Client: The target is Steroid Delta-isomerase from Sphingomonadales: MLTPEYMKQIVDQYLAAINDGDMQAVMTIYADDAAVEDPAGTEPKRGDDILQFYTNAFAGGAKVELTGPVRISEKAAAFPFRAEINQQGGQVLVVEVIDIFEFDADGKVNKMTAHFGPANVTVKGA

The starting minibinder is: DELTMRQRDVPSPDGGEALLFVNSGDEPLSEEIKELAERAAKIFAQELLHRAPPGYKRAEIEATPDPDDPHTYIVRMRAAKA

Backbone model:
Amino acid sequence: MLTPEYMKQIVDQYLAAINDGDMQAVMTIYADDAAVEDPAGTEPKRGDDILQFYTNAFAGGAKVELTGPVRISEKAAAFPFRAEINQQGGQVLVVEVIDIFEFDADGKVNKMTAHFGPANVTVKGA
Amino acid sequence: DELTMRQRDVPSPDGGEALLFVNSGDEPLSEEIKELAERAAKIFAQELLHRAPPGYKRAEIEATPDPDDPHTYIVRMRAAKA
């Protein structure tokens, strides 16, 4: 059921949803009981908090793109991408991130961790 | 014209303190840059709060100019009791 092609498709769908500003489409990827750590190592976001997080984080729009191939294991996909996230005041937050999706048996993502820290962030100014 | 940043943990018996160094490149420091630095610090303070002892639920964020670098804010991030 979980194939590398399917997991790659979910990654592409996720990034496209963010590029489209469609946070409901982002939510379709996640299991109902999914945990999202963004950044990794922070309190997991669950349920409506996940939607609220994406809505707030990307309220000004963003451009996201893969910066390398998606790495795929039996039930997980890890992918490097760059996000250019518009902020209030006209600044752009540029983040280089590796996300890890862990898939459940139904093909939904039940855990996401976003791996980045201060060294991976540049703010382009207004 | 780009802000860059790095983090340094502060040894502390209570755990949950770190410094975020925000460099403005060639731009002079400003209130706009200070606000950006504080917003970035809120993101990274989440990790301090998650690792902090029970009852440490509030992030204290304080940005001050680096006395040794006219293009850097030092942002102190500390997990504090609510």

Consultant: All structures and binding effects here are computed rather than measured, however plausible they seem.

Client: What does A to M at position 40 of the binder do?

Consultant: Computed binding goes up sharply, and this mutant becomes the baseline. Alanine, on the binder's helix, has no stable contact with the target, whereas methionine reaches target L93. The longer nonpolar side chain probably fills empty space, outweighing the contact lost between binder L36 and target Q91.

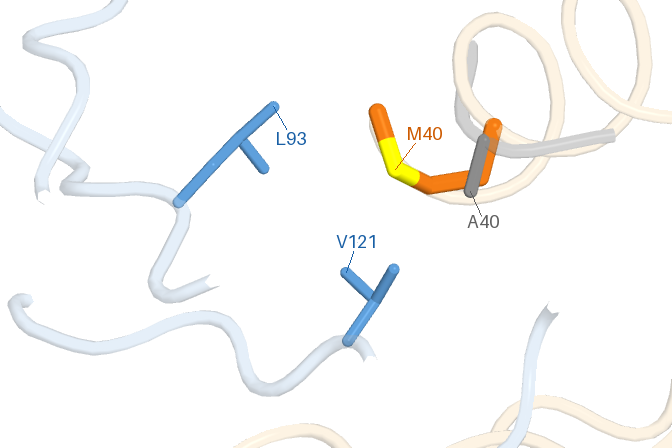
A to M at position 40 near target L93 and V121, with the old side chain gray, the new one orange and target residues blue. The close-ups each come from a single predicted structure, whose polar contacts are dashed; the text counts only contacts that most of the models share.

Client: With M40 in place, what about L to F at position 20 and H to L at position 50?

Consultant: The pair is predicted to be very damaging. In the baseline, L20 on the second strand rests against target P118, while H50 on the helix lies along target G41, T42 and E43, hydrogen bonding to E43. Leucine cannot make that bond, and phenylalanine may crowd the proline, but the mutant has no reliable bound model to check either idea against.

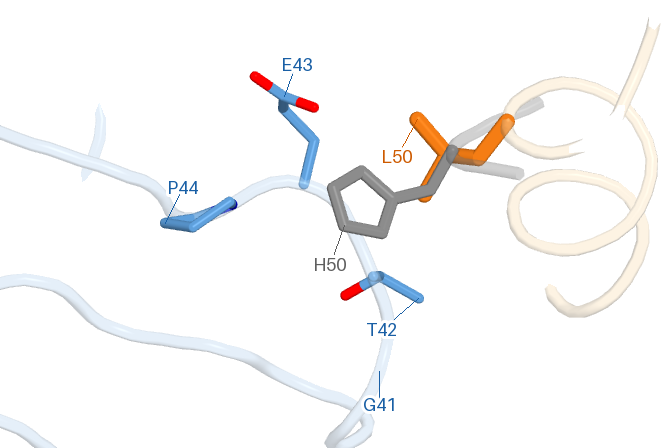
H to L at position 50, with target G41, T42, E43 and P44.

Client: And L to W at position 3 with F to I at position 44?

Consultant: Computed binding drops steeply, and the binder's placement becomes uncertain. Its L3, on the first strand, normally contacts target V123 through both its side chain and a backbone hydrogen bond. Its helical F44 covers target F116, G117 and P118. Extra bulk on the strand or loss of the broad aromatic face could be responsible.

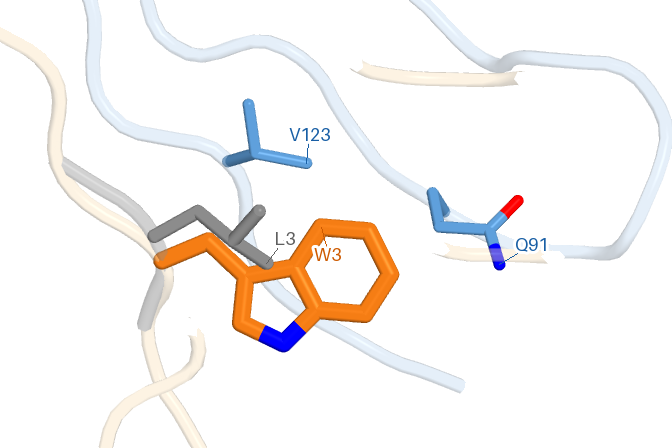
L to W at position 3, with target Q91 and V123.

Client: How do L to Y at position 36 and R to L at position 39 fare?

Consultant: These helix changes are predicted to be severely damaging. L36 touches target V123, whereas tyrosine lies against target Q91 and hydrogen bonds to it. Position 39 loses its faint contact with that glutamine. An added polar bond may be poor compensation for nonpolar packing, though neither change is isolated.

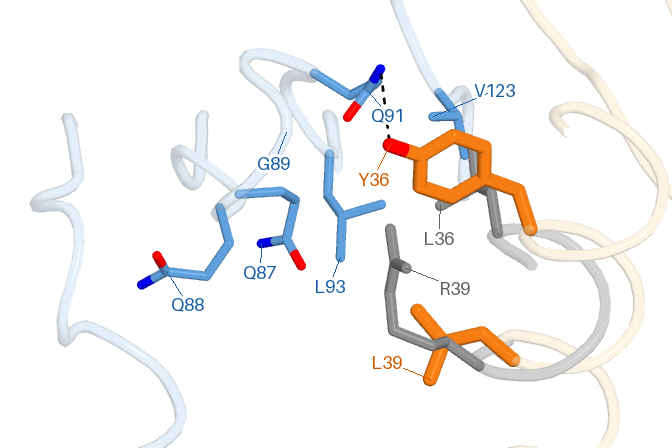
L to Y at position 36 and R to L at position 39, with target Q87, Q88, G89, Q91, L93 and V123.

Client: What about L to H at position 3 plus L to Y at position 20?

Consultant: Computed binding goes down a long way, with no dependable bound arrangement. The binder's leucines meet target V123 and P118, respectively. Larger, more polar rings plausibly suit those nonpolar partners poorly, but either change could dominate.

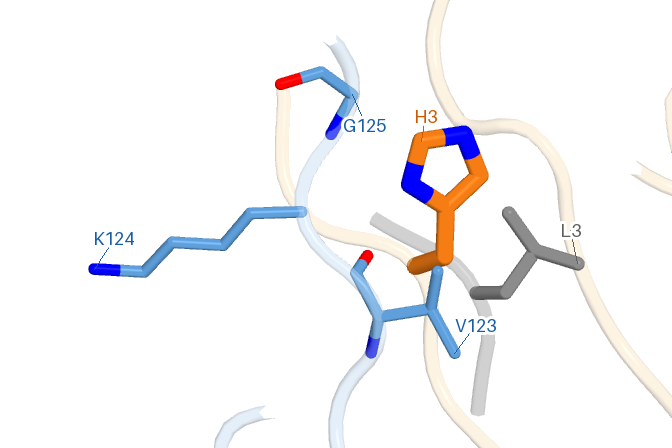
L to H at position 3, with target V123, K124 and G125.

Client: Suppose the only change is R to H at position 39?

Consultant: That is predicted to be tolerated, without a gain, so the baseline keeps R39. Arginine grazes target Q91, and histidine grazes target Q87. Binder L3 picks up target A126, and binder L36 trades target V123 for Q91, with little apparent net effect.

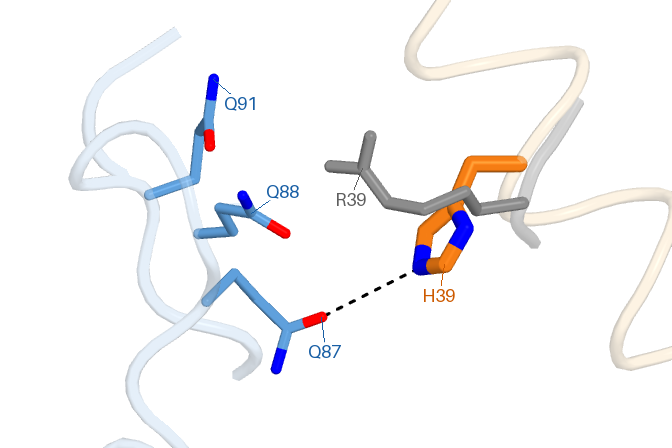
R to H at position 39, with target Q87, Q88 and Q91.

Client: And R to N at position 6?

Consultant: Computed binding holds about level, and R6 stays. Either side chain on this first strand only brushes target P118, suggesting that arginine's length and charge contribute little here.

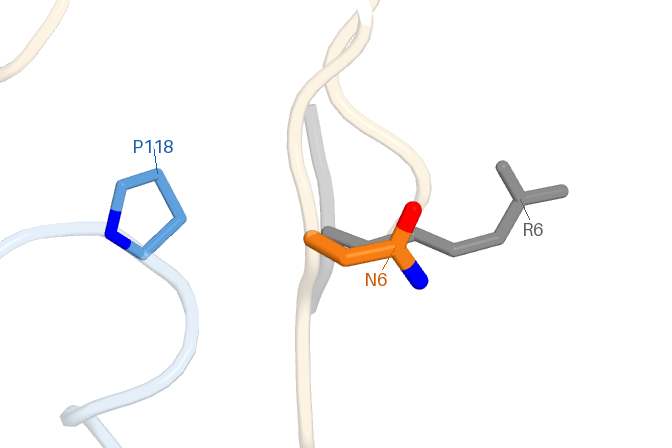
R to N at position 6, with target P118.

Client: Next door, what does M to E at position 5 do?

Consultant: It sends computed binding far down. Binder M5 lies against target P118 and V121. The mutant cannot be placed with confidence, but burying a charged carboxylate against that nonpolar surface would probably be costly.

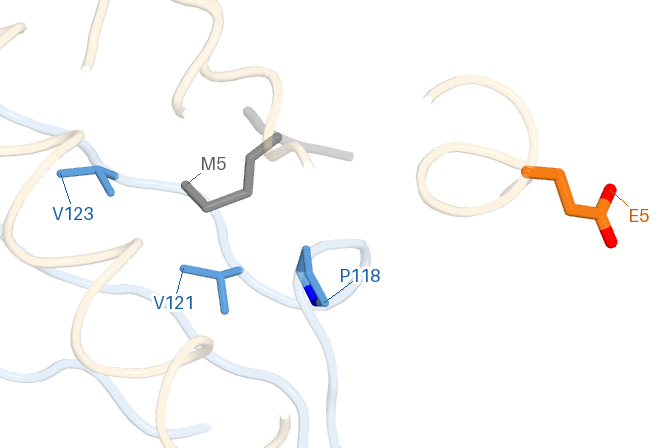
M to E at position 5, overlaid on the baseline's pose, with target P118, V121 and V123.

Client: What about M to Y at position 5?

Consultant: This too is predicted to be highly damaging. Tyrosine keeps target P118 and V121 and adds V123, and binder L36 gains target Q91. However, binder F44 loses target F116. The rigid ring may disturb neighboring packing where flexible methionine fits, so added contacts need not mean a better interface.

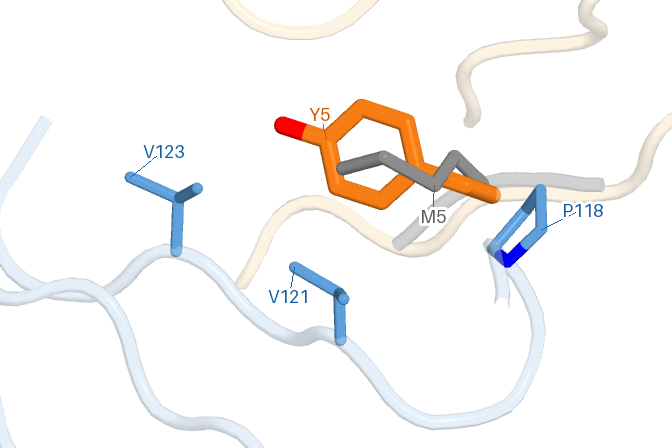
M to Y at position 5, with target P118, V121 and V123.

Client: How about F to S at position 44 with H to Q at position 50?

Consultant: Computed binding falls heavily, and no trustworthy complex emerges. Small, polar serine seems unlikely to replace a ring spanning target F116 through P118. Glutamine can hydrogen bond, but may not reproduce histidine's fit along target G41 through E43. Their separate costs are unknown.

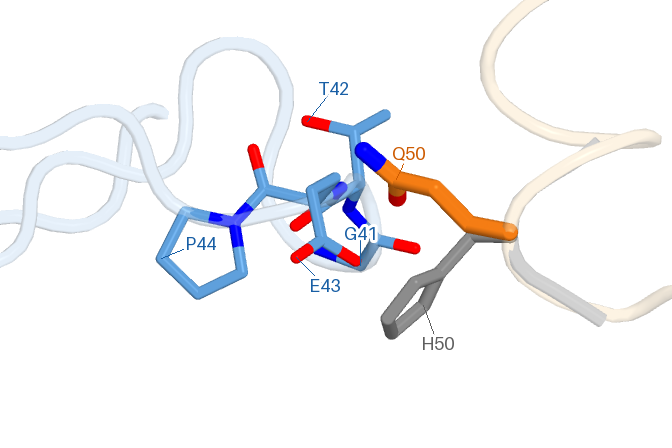
H to Q at position 50, overlaid on the baseline's pose, with target G41, T42, E43 and P44.

Client: And F to M at position 44 with Q to T at position 46?

Consultant: Together they are predicted to be very damaging, again leaving the pose unresolved. Methionine is nonpolar but lacks the flat face that F44 presents to target F116, G117 and P118. Binder Q46 leans on target T42, and threonine is shorter and less favorable in a helix, so it may also contribute.

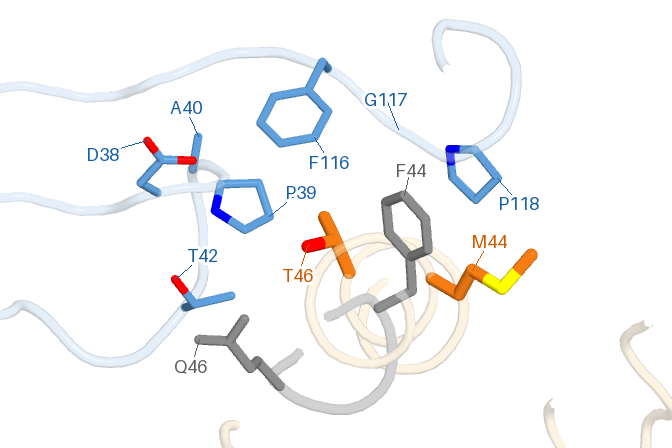
F to M at position 44 and Q to T at position 46, with target D38, P39, A40, T42, F116, G117 and P118.

Client: What happens with H to R at position 50 alone?

Consultant: Computed binding goes down. Arginine forms a salt bridge with target E37, hydrogen bonds to the backbone of target G41, and still contacts G41 and T42. It gives up histidine's packing and hydrogen bond with target E43, which appear to be worth more than the new charge pair.

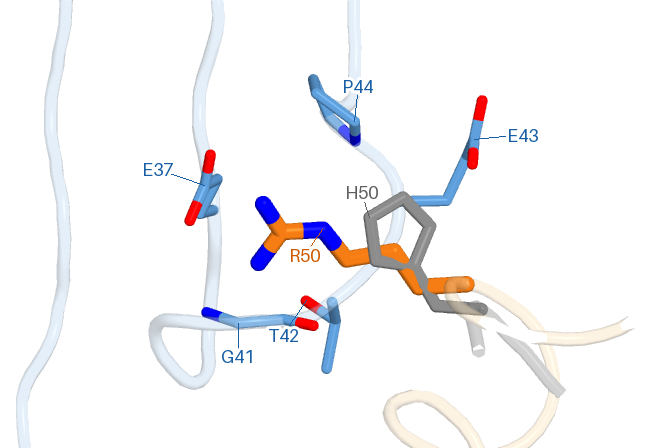
H to R at position 50, with target E37, G41, T42, E43 and P44.

Client: What about R to F at position 39?

Consultant: The change is predicted to be advantageous, and F39 joins M40 in the baseline. Where arginine skims target Q91, phenylalanine skims target Q87 and L93. Binder L3 and L36 both gain target A126, and L36 exchanges target V123 for Q91. Histidine produces similar shifts without a benefit, so the contacts do not clearly explain the gain.

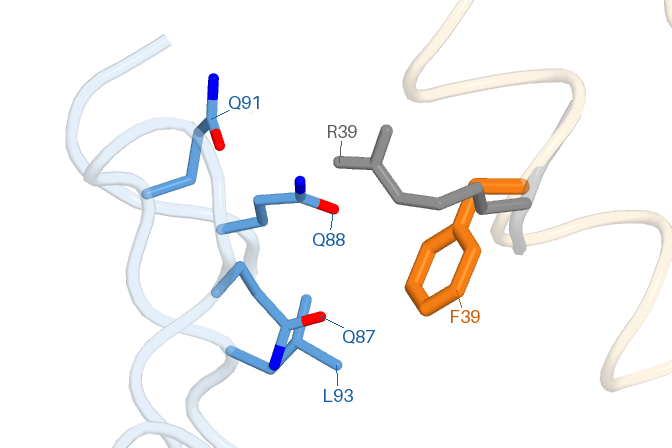
R to F at position 39, with target Q87, Q88, Q91 and L93.

Client: On that baseline, how does M to W at position 5 fare?

Consultant: Computed binding plunges, and the mutant has no convincing placement. M5 sits against target P118 in this baseline. As with tyrosine, a bulky ring may simply be too much for the space.

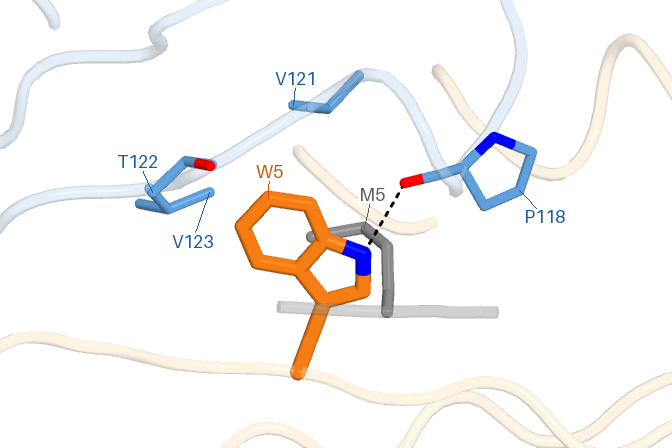
M to W at position 5, with target P118, V121, T122 and V123.

Client: And D to M at position 1 with E to Q at position 47?

Consultant: Computed binding goes up, and both enter the baseline. In the binder's terminal loop, D1 has only glancing contact with target V123 through A126, while M1 settles against target G125 with a backbone-to-backbone hydrogen bond. On the helix, E47 hardly reaches target G41 and T42, while Q47 hydrogen bonds to the backbone of target A40, as an amide donor can. Binder L36 regains target V123, though packing with target K124 and A126 is lost. Either change could supply the benefit.

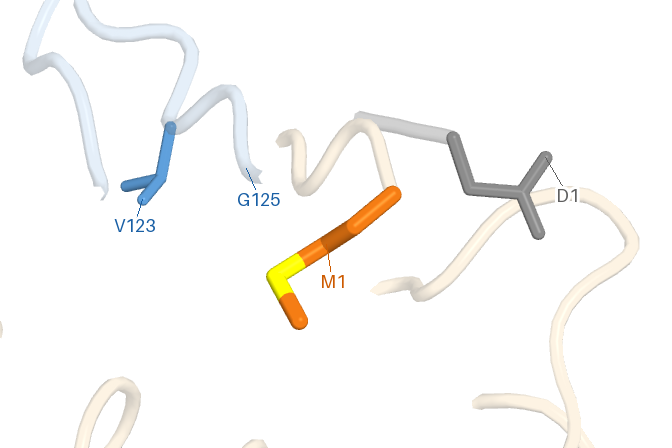
D to M at position 1, with target V123 and G125.

Client: What does L to A at position 20 do?

Consultant: It is predicted to be strongly damaging. Alanine no longer reaches target P118. Binder L3 and L36 also lose target V123, and binder M40 loses target L93, despite new contacts elsewhere. This suggests that leucine helps seat the wider interface.

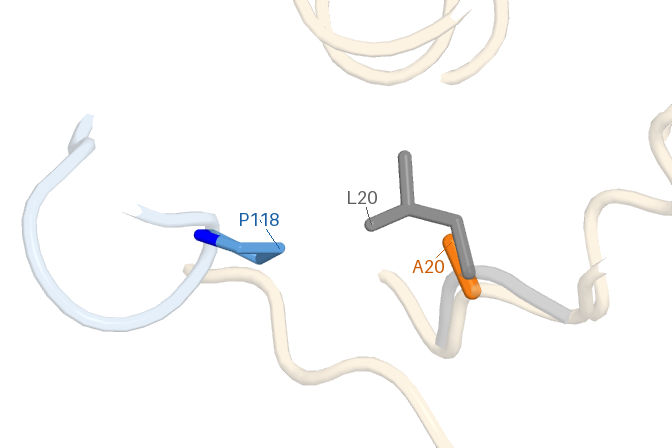
L to A at position 20, with target P118.

Client: And M to E at position 1?

Consultant: Computed binding declines, so M1 stays. Glutamate keeps the backbone hydrogen bond to target G125 but loses the packing there, while binder E2 regains target K124. The side chain therefore seems to matter, through methionine's packing or its lack of negative charge.

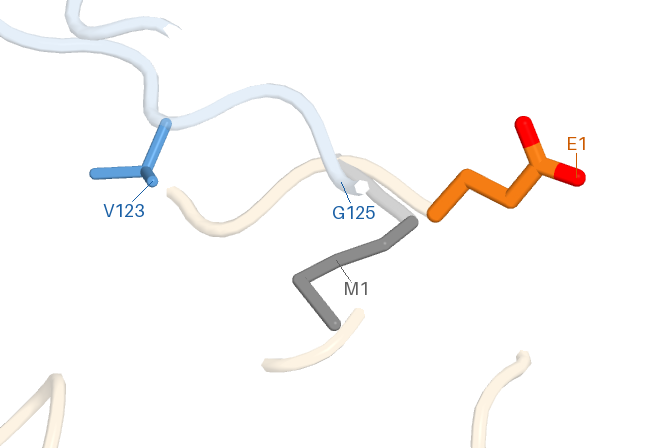
M to E at position 1, with target V123 and G125.

Client: Which design ranks highest overall?

Consultant: The one carrying M1, F39, M40 and Q47, with a confidently modelled interface and computed binding far above the start: MELTMRQRDVPSPDGGEALLFVNSGDEPLSEEIKELAEFMAKIFAQQLLHRAPPGYKRAEIEATPDPDDPHTYIVRMRAAKA

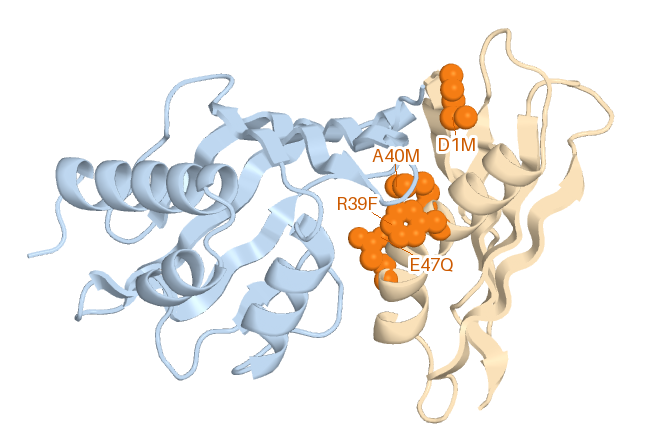
The whole final complex, with the target pale blue, the binder pale orange and side chains that differ from the start as orange spheres.

Client: So what does this target want from a binder?

Consultant: The predictions favor well-fitted nonpolar side chains over target L93, F116 through P118, V121 and V123. The binder supplies L3, flexible M5 and L20 from its strands, and L36, long M40 and aromatic F44 from its helix.

Around that core, they favor backbone hydrogen bonds from binder M1 and L3 to target G125 and V123, and histidine at position 50 facing target E43. Binder Q47 and E32 hydrogen bond to target A40 and Q91, though their individual value is untested. At the rim, phenylalanine is preferred at binder position 39, and position 6 accepts asparagine.

The predictions argue against glutamate or large rings at binder position 5, alanine at 20, glutamate at 1 and arginine at 50. Replacing binder L3, L36 or F44 also looks risky, although that evidence comes only from paired changes.